# Substitutions in a minibinder against a DUF4440 domain-containing protein

The target is a DUF4440 domain-containing protein from Eubacteriales.

Target sequence: MGEEAKISELYKDYWDYMIEKNIEGLRNLMSSDYCLYHMTGVKQSADEFIEGLKNGTFYYYSAEHDDIVVSVDGDVATMTGKSRVVAAVYGGGKRSWRLQGDFTLRKENENWKFTSSRASTY

Starting binder sequence: SEEDKKIAIKFLRKEVEEHAKKHGFSKEDERQLRNLVKRFEKSDPKEQARLILEQIDKTTNPKVRELLEKMMISLFLH

The two are predicted to dock like this:
């Protein structure tokens, strides 16, 4: 399996783990310095993000991946994922959202890890 | 944090201004969107989300709805 295909599968695993609330799985996909950026530019730590998932601030129900584009340059990579995600926020009703994630990755000990993400819409 | 809130509100005010100009929002729609963002200054994240979702359900303008959906994603979703 090529590096691009491996990274595409990690993005799908990321969403599967979010939906399952598999915290250990999510952390295993993340580098120790992983952080998330909202479109506003506000930075969110992995711990803050995971706490929101654990305490029910976010519920993710399904994801349909419209596009996954990966670019590999040695031991670093970038990718863009565009997915239609059914989610509920702060006890609101389920709604479908068009979520774009722009990720950076680094290969650590032969395993790819997500190092950052930036959220947007498409 | 209060600094993060300031950053987010500045971004959202700019988005309201730009979308209203680009799509020609009515004065009433633009006023409601400006008031919504102003209310975020004294709202916690749960209340911010509730306010946005309420407006998504109320609006009949699909371009206003798109902006409101962008606000939700900007503040809360990954």
């Amino acid at each position: 399996m090529g590096e691009e295909a491996k990274i595409s599968e990690l993005y799908k695993d990321y969403w599967d783990y979010m939906i399952e609330k598999n915290i250990e799985g999510l952390r295993n996909l993340m580098s120790s310095d992983y952080c998330l950026y909202h479109m506003t530019g506000v930075k969110q730590s992995a711990d803050e993000f995971i706490e929101g998932l654990k305490n029910g601030t976010f519920y993710y129900y399904s994801a349909e991946h419209d596009d996954i584009v990966v670019s590999v340059d040695g031991d670093v990579a970038t990718m863009t994922g565009k997915s239609r995600v059914v989610a509920a926020v702060y006890g609101g009703g389920k709604r479908s959202w068009r979520l774009q994630g722009d990720f950076t990755l680094r290969k650590e000990n032969e395993n790819w890890k997500f190092t950052s993400s930036r959220a947007s819409t498409y | 944090s209060e600094e993060d809130k300031k950053i987010a509100i500045k971004f959202l005010r700019k988005e309201v201004e730009e979308h209203a100009k680009k799509h020609g929002f009515s004065k009433e729609d633009e006023r409601q969107l400006r008031n919504l963002v102003k209310r975020f200054e004294k709202s916690d994240p749960k209340e911010q989300a509730r306010l946005i979702l309420e407006q998504i359900d109320k609006t009949t303008n699909p371009k206003v709805r798109e902006l409101l959906e962008k606000m939700m994603i900007s503040l809360f979703l990954h």

All structures and binding changes described here are computed, and none has been checked by experiment.

## 1. L53D

In helix 3 of the starting binder, L53 rests against target R95 and W97. Its replacement by aspartate is computed to be favorable, and this mutant becomes the current lead. D53 forms a salt bridge and a main-chain hydrogen bond with target R95, touches G92 and hydrogen-bonds to the G93 backbone. Binder I56 also gains contact with R95. A carboxylate probably suits this charged, polar patch better than a hydrocarbon does.

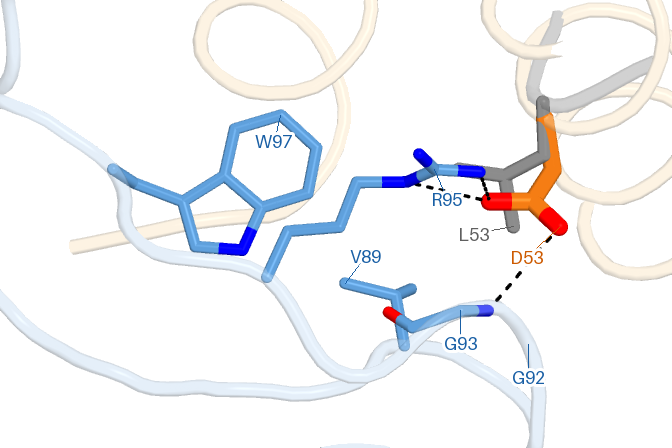
L53D near target G92, G93, R95 and W97, with the old side chain gray, the new one orange and target residues blue. Dashes in these pictures mark polar contacts in a single prediction; the text counts only contacts that most of the models share.

## 2. A8Y/D57L/S74V

Binder A8 (helix 1) touches target T40, D57 (helix 3) pairs with R95, and S74 (helix 4) touches M39. Predicted affinity decreases sharply. Y8 spans target H38, T40 and V42, and V74 adds H38 contacts, but L57 has no stable partner and binder D53 loses its main-chain bond to R95. The missing D57 salt bridge may outweigh the added packing, although the three effects cannot be separated.

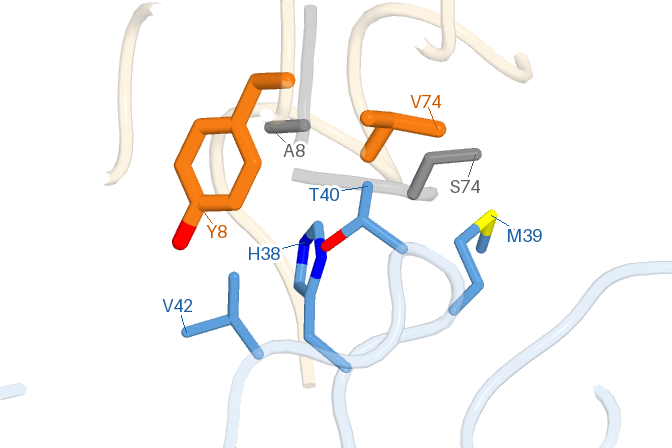
S74V and A8Y with target H38, M39, T40 and V42.

## 3. F76T

F76, in binder helix 4, lies against target V89 and Y90. Threonine here is predicted to destabilize the complex greatly. T76 still reaches both residues, but its small, polar side chain probably buries much less hydrophobic surface than the phenyl ring.

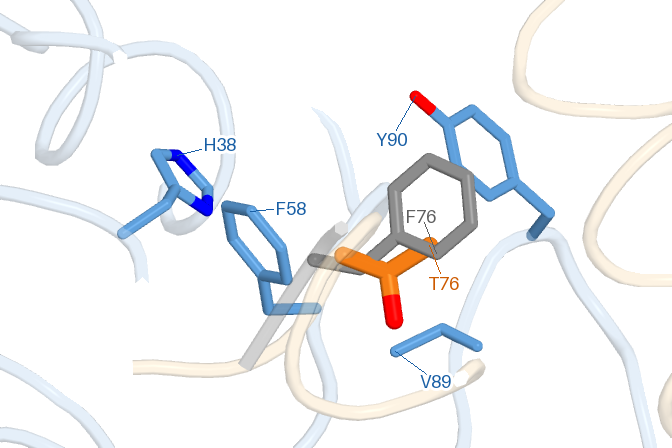
F76T with target V89 and Y90.

## 4. D57Y

This substitution changes only binder D57, a salt-bridge partner of target R95. Computed binding goes down. Y57 makes no lasting contact with the target, and binder D53 loses its hydrogen bond to target G93. The result suggests that a second acidic residue beside R95 is useful.

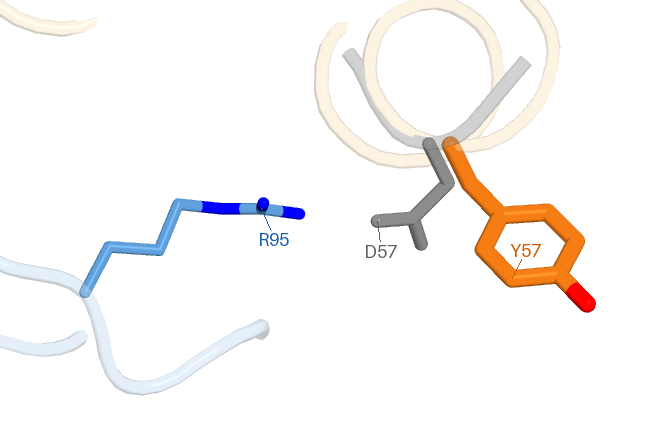
D57Y with target R95.

## 5. K46I/A49I/H78E

Binder K46 and A49 (helix 3) touch target Y90. The binder's terminal H78 sits against target L36, H38 and F49, and hydrogen-bonds to Q44 and, through its backbone, Y60. The combination is computed to be strongly unfavorable. I46 only grazes Y90, while I49 adds target V89. E78 keeps just the L36 contact and gains a hydrogen bond to target Y14, and binder D53 loses its hydrogen bonds to G93 and R95. Disruption at either the terminus or helix 3 could be responsible.

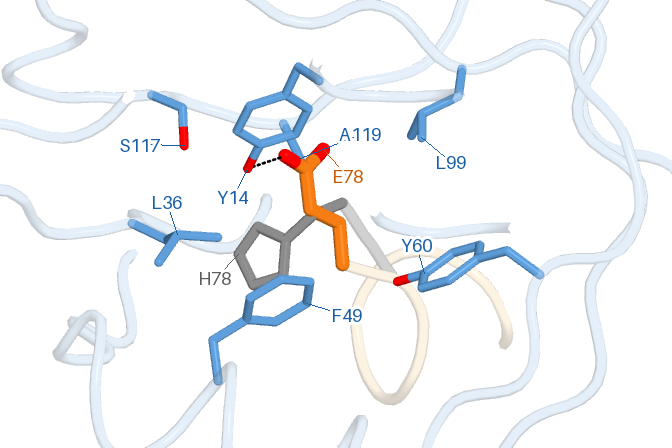
H78E with target Y14, L36, F49 and Y60.

## 6. D4E

Binder D4, early in helix 1, touches target V42. Predicted affinity is essentially unchanged, and the current lead keeps aspartate. E4 makes the same contact, so the extra methylene appears to add little.

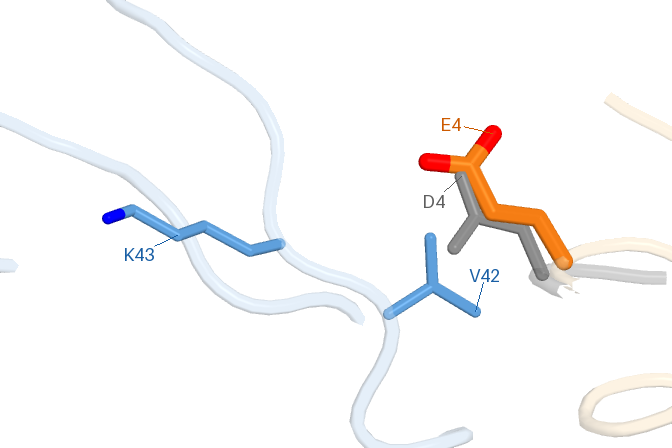
D4E with target V42 and K43.

## 7. D53Q/I73E/H78V

Binder D53 engages target G92, G93 and R95, I73 (helix 4) nestles among M39, W97 and L99, and H78 occupies the site around L36, Q44 and F49. Computed binding goes down steeply. The mutant cannot be placed reliably on the target, so its contacts are unknown. A charge in the hydrophobic surroundings of I73 is plausibly costly, but so is removing the D53 and H78 side chains.

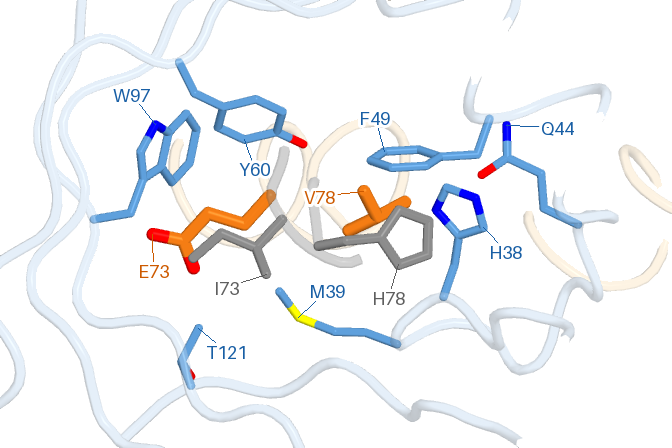
H78V and I73E with target M39, Q44, F49 and W97.

## 8. D53E/N61D/S74A

Binder D53 pairs with target R95, loop residue N61 has no consistent target contact, and S74 touches target M39. Together the substitutions are predicted to be harmless but offer no clear gain, and they are not retained. E53 preserves the salt bridge and the bond to target G93, and A74 still meets M39, although binder I56 loses contact with R95 and W97. Charge may matter more than length at position 53.

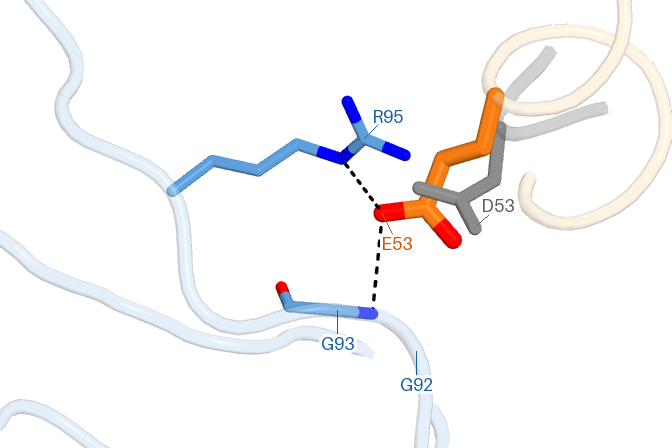
D53E with target G92, G93 and R95.

## 9. L75I

L75, in binder helix 4, only brushes target H38. Isoleucine is computed to be unfavorable. I75 lightly touches target H38 and T40, and T40 now meets binder I7 in place of A8. Branching at the β-carbon may suit the helix less well or shift the binder's internal packing.

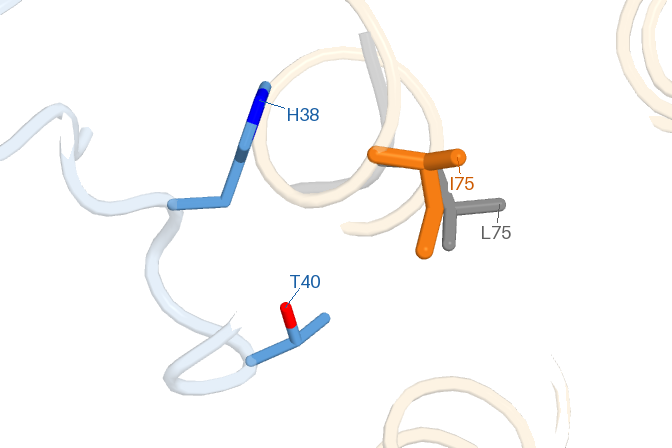
L75I with target H38 and T40.

## 10. L75N

The same binder leucine, at the fringe of target H38, now becomes a polar residue. Predicted affinity decreases. N75 stays marginal to the interface, while binder A8 loses target T40 and binder I73 loses M39. Both replacements disturb contacts elsewhere, suggesting that leucine helps position the binder's helices.

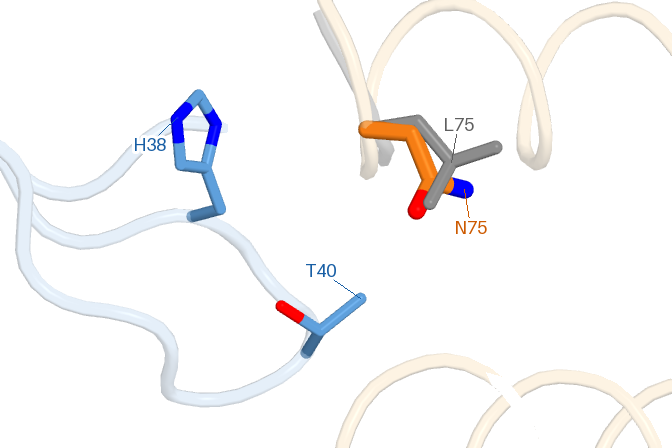
L75N with target H38 and T40.

## 11. A8N/K14R/S74A

Binder A8 touches target T40, K14 (helix 1) has no stable target partner, and S74 touches target M39. The mutant is predicted to stabilize the complex and becomes the current lead, adding all three substitutions to L53D. N8 gains a hydrogen bond to T40, R14 remains unengaged, and A74 keeps the M39 contact. The new bond may help, as may alanine's preference for helices, but no single substitution can be credited.

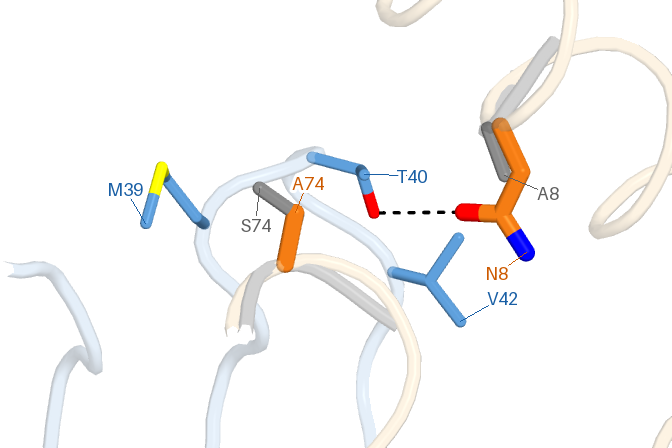
S74A and A8N with target M39, T40 and V42.

## 12. L77F

L77, in the binder's terminal loop, sits among target Y60, V89, W97 and L99. Computed binding stays about level, so leucine remains. F77 keeps these partners, reaches target A87 and forms a backbone hydrogen bond to H38. Binder A49, D53 and M72 lose contact with target Y90, G92 and V89, respectively, which may cancel the gains.

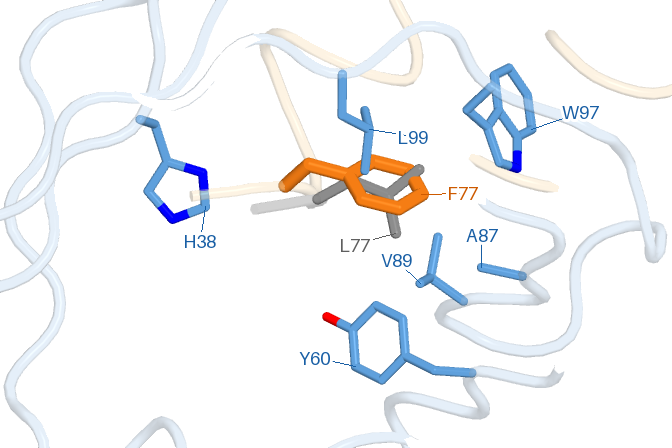
L77F with target Y60, A87, V89, W97 and L99.

## 13. F11L/D57F/E66S

Binder F11 (helix 1) covers target M39 and T40, D57 pairs with R95, and E66 (helix 4) has no regular target contact. This set is predicted to be very harmful. L11 and F57 only skim T40 and R95, respectively, and S66 remains unengaged. Binder N8 and P45 also lose their target contacts. Loss of the F11 ring and the D57 charge probably outweighs new backbone hydrogen bonds from helix 4, though their shares are unresolved.

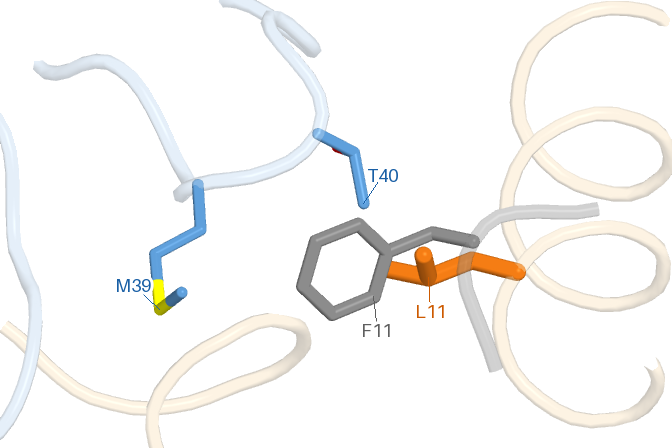
F11L with target M39 and T40.

## 14. N8S

Binder N8 touches and hydrogen-bonds to target T40. Serine is computed to be neutral and is not adopted. S8 makes only faint contact with target T40 and V42, which suggests that the hydrogen bond is dispensable.

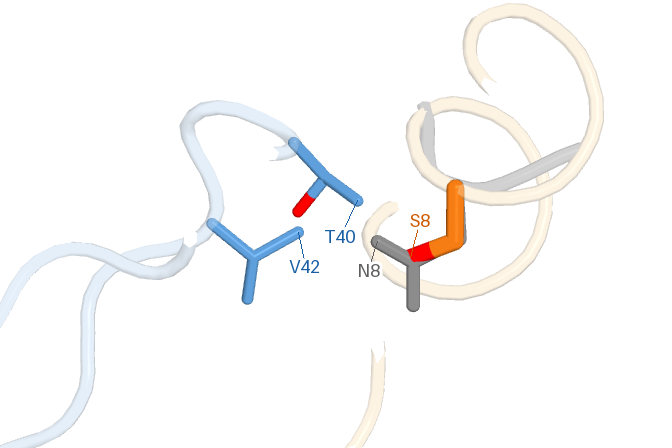
N8S with target T40 and V42.

## 15. N8Q

Here the binder amide that bonds to target T40 is lengthened by a methylene. Predicted affinity hardly moves, and the current lead keeps N8. Q8 touches T40 without a hydrogen bond, casting further doubt on that bond as the source of the gain in mutant 11.

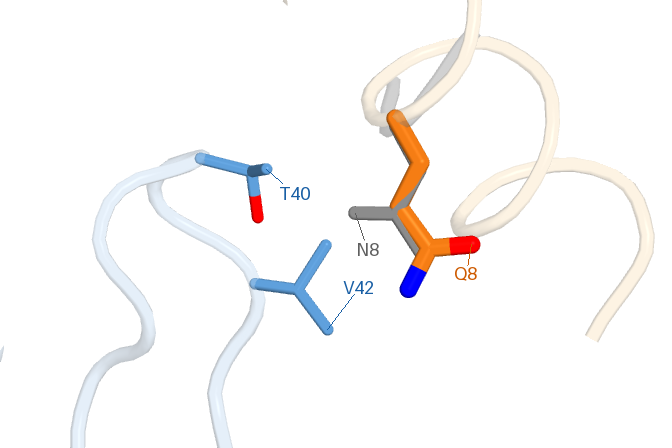
N8Q with target T40 and V42.

## 16. M72F

M72, in binder helix 4, contacts target V89 and W97. Phenylalanine is predicted to destabilize the complex. F72 retains both partners and binder H78 gains contacts, but binder K46 and A49 lose target Y90, and D53 loses G92. The rigid ring may displace helix 3 where flexible methionine fits.

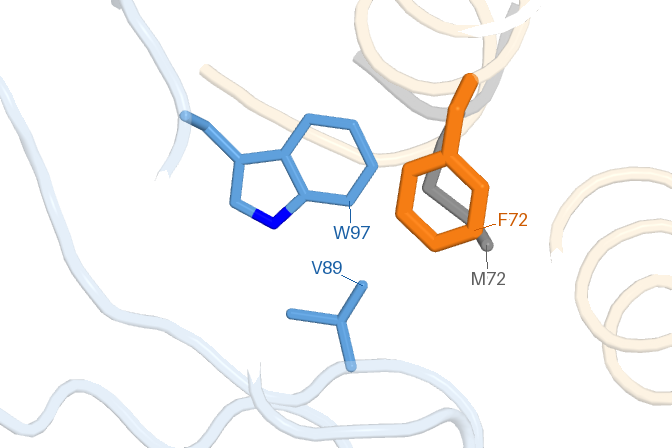
M72F with target V89 and W97.

## 17. F11Y/A49E/L75M

Binder F11 lies on target M39 and T40, A49 touches Y90, and L75 grazes H38 and T40. Computed binding goes down. Y11 keeps its partners, E49 adds target V89, and M75 stays peripheral. However, binder K46 loses Y90, and D53 loses target G92 and G93. The larger residue at 49 may crowd this target loop, though the other substitutions could also contribute.

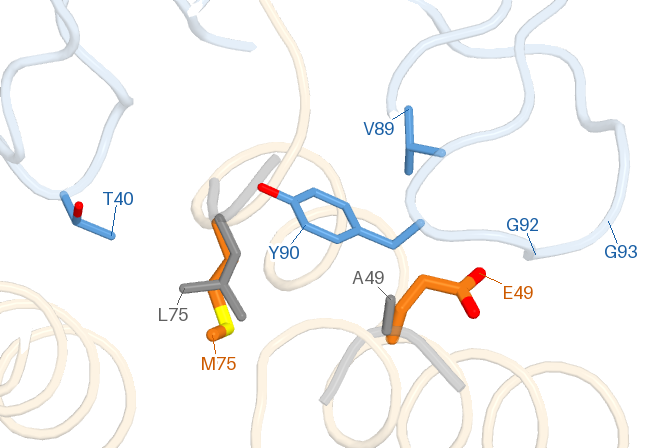
A49E and L75M with target T40, V89, Y90, G92 and G93.

## 18. R31Q/I56L/N61D

Binder R31 (helix 2) and N61 lack persistent target contacts, whereas I56 (helix 3) leans on target R95 and W97. The combination is computed to make little difference and is not carried forward. L56 keeps both contacts, as befits a conservative exchange. Binder R65 comes near the like-charged R95 without an evident net cost.

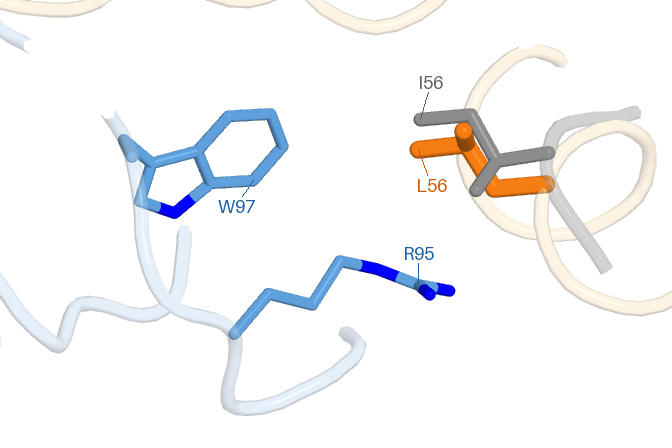
I56L with target R95 and W97.

## 19. F76W

Binder F76, against target V89 and Y90, is exchanged for a larger aromatic residue. The substitution is predicted to be harmful. W76 has the same partners, so the contacts do not explain the result. Taken with F76T, it suggests a site that matches phenylalanine's size and shape.

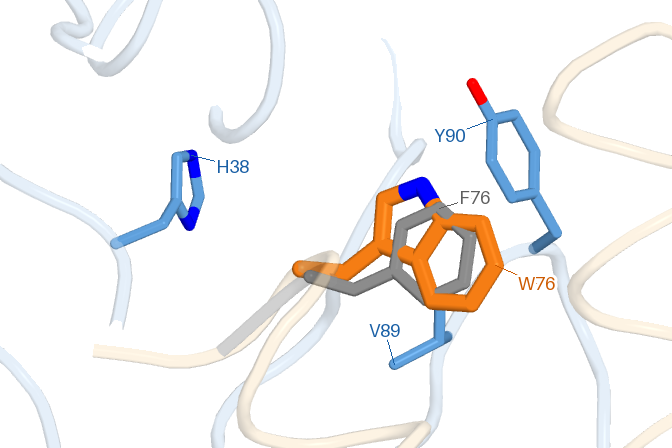
F76W with target H38, V89 and Y90.

## Final design and target preferences

The best design is mutant 11, which carries A8N/K14R/L53D/S74A relative to the start. Its predicted binding is far better than that of the starting binder, and its interface is modelled with confidence.

Final binder sequence: SEEDKKINIKFLRREVEEHAKKHGFSKEDERQLRNLVKRFEKSDPKEQARLIDEQIDKTTNPKVRELLEKMMIALFLH

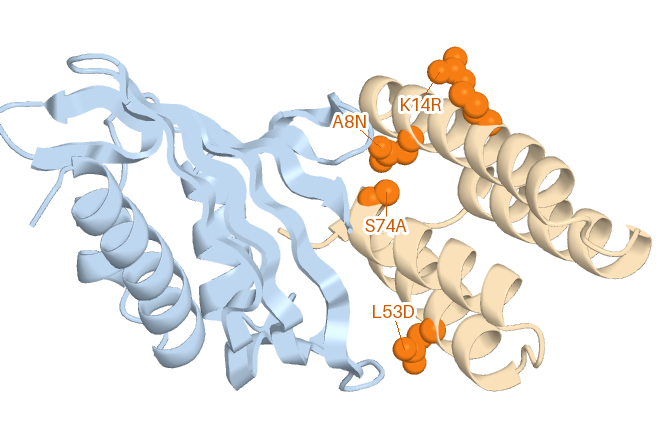
The final complex, with the target pale blue, the binder pale orange and side chains that differ from the start as orange spheres.

The predictions favor acidic residues at binder positions 53 and 57, facing target R95. They also favor keeping the hydrophobic group of M72, I73, F76 and L77 against target M39, Y60, V89, Y90, W97 and L99. Fit appears to count for more than bulk, since methionine is preferred at 72 and phenylalanine at 76, while 77 accepts leucine or phenylalanine. Binder F11 over target M39 and T40, and H78 beside target L36, Q44 and F49, also seem worth keeping, although these, like I73, change only in combination with other residues.

Binder positions 4 and 8 tolerate the similar polar residues tried. The predictions argue against removing the negative charges near target R95, resizing binder F76, putting phenylalanine at 72, or replacing L75 despite its slight contact with the target. Acidic residues at 73 and 78 are probably best avoided as well.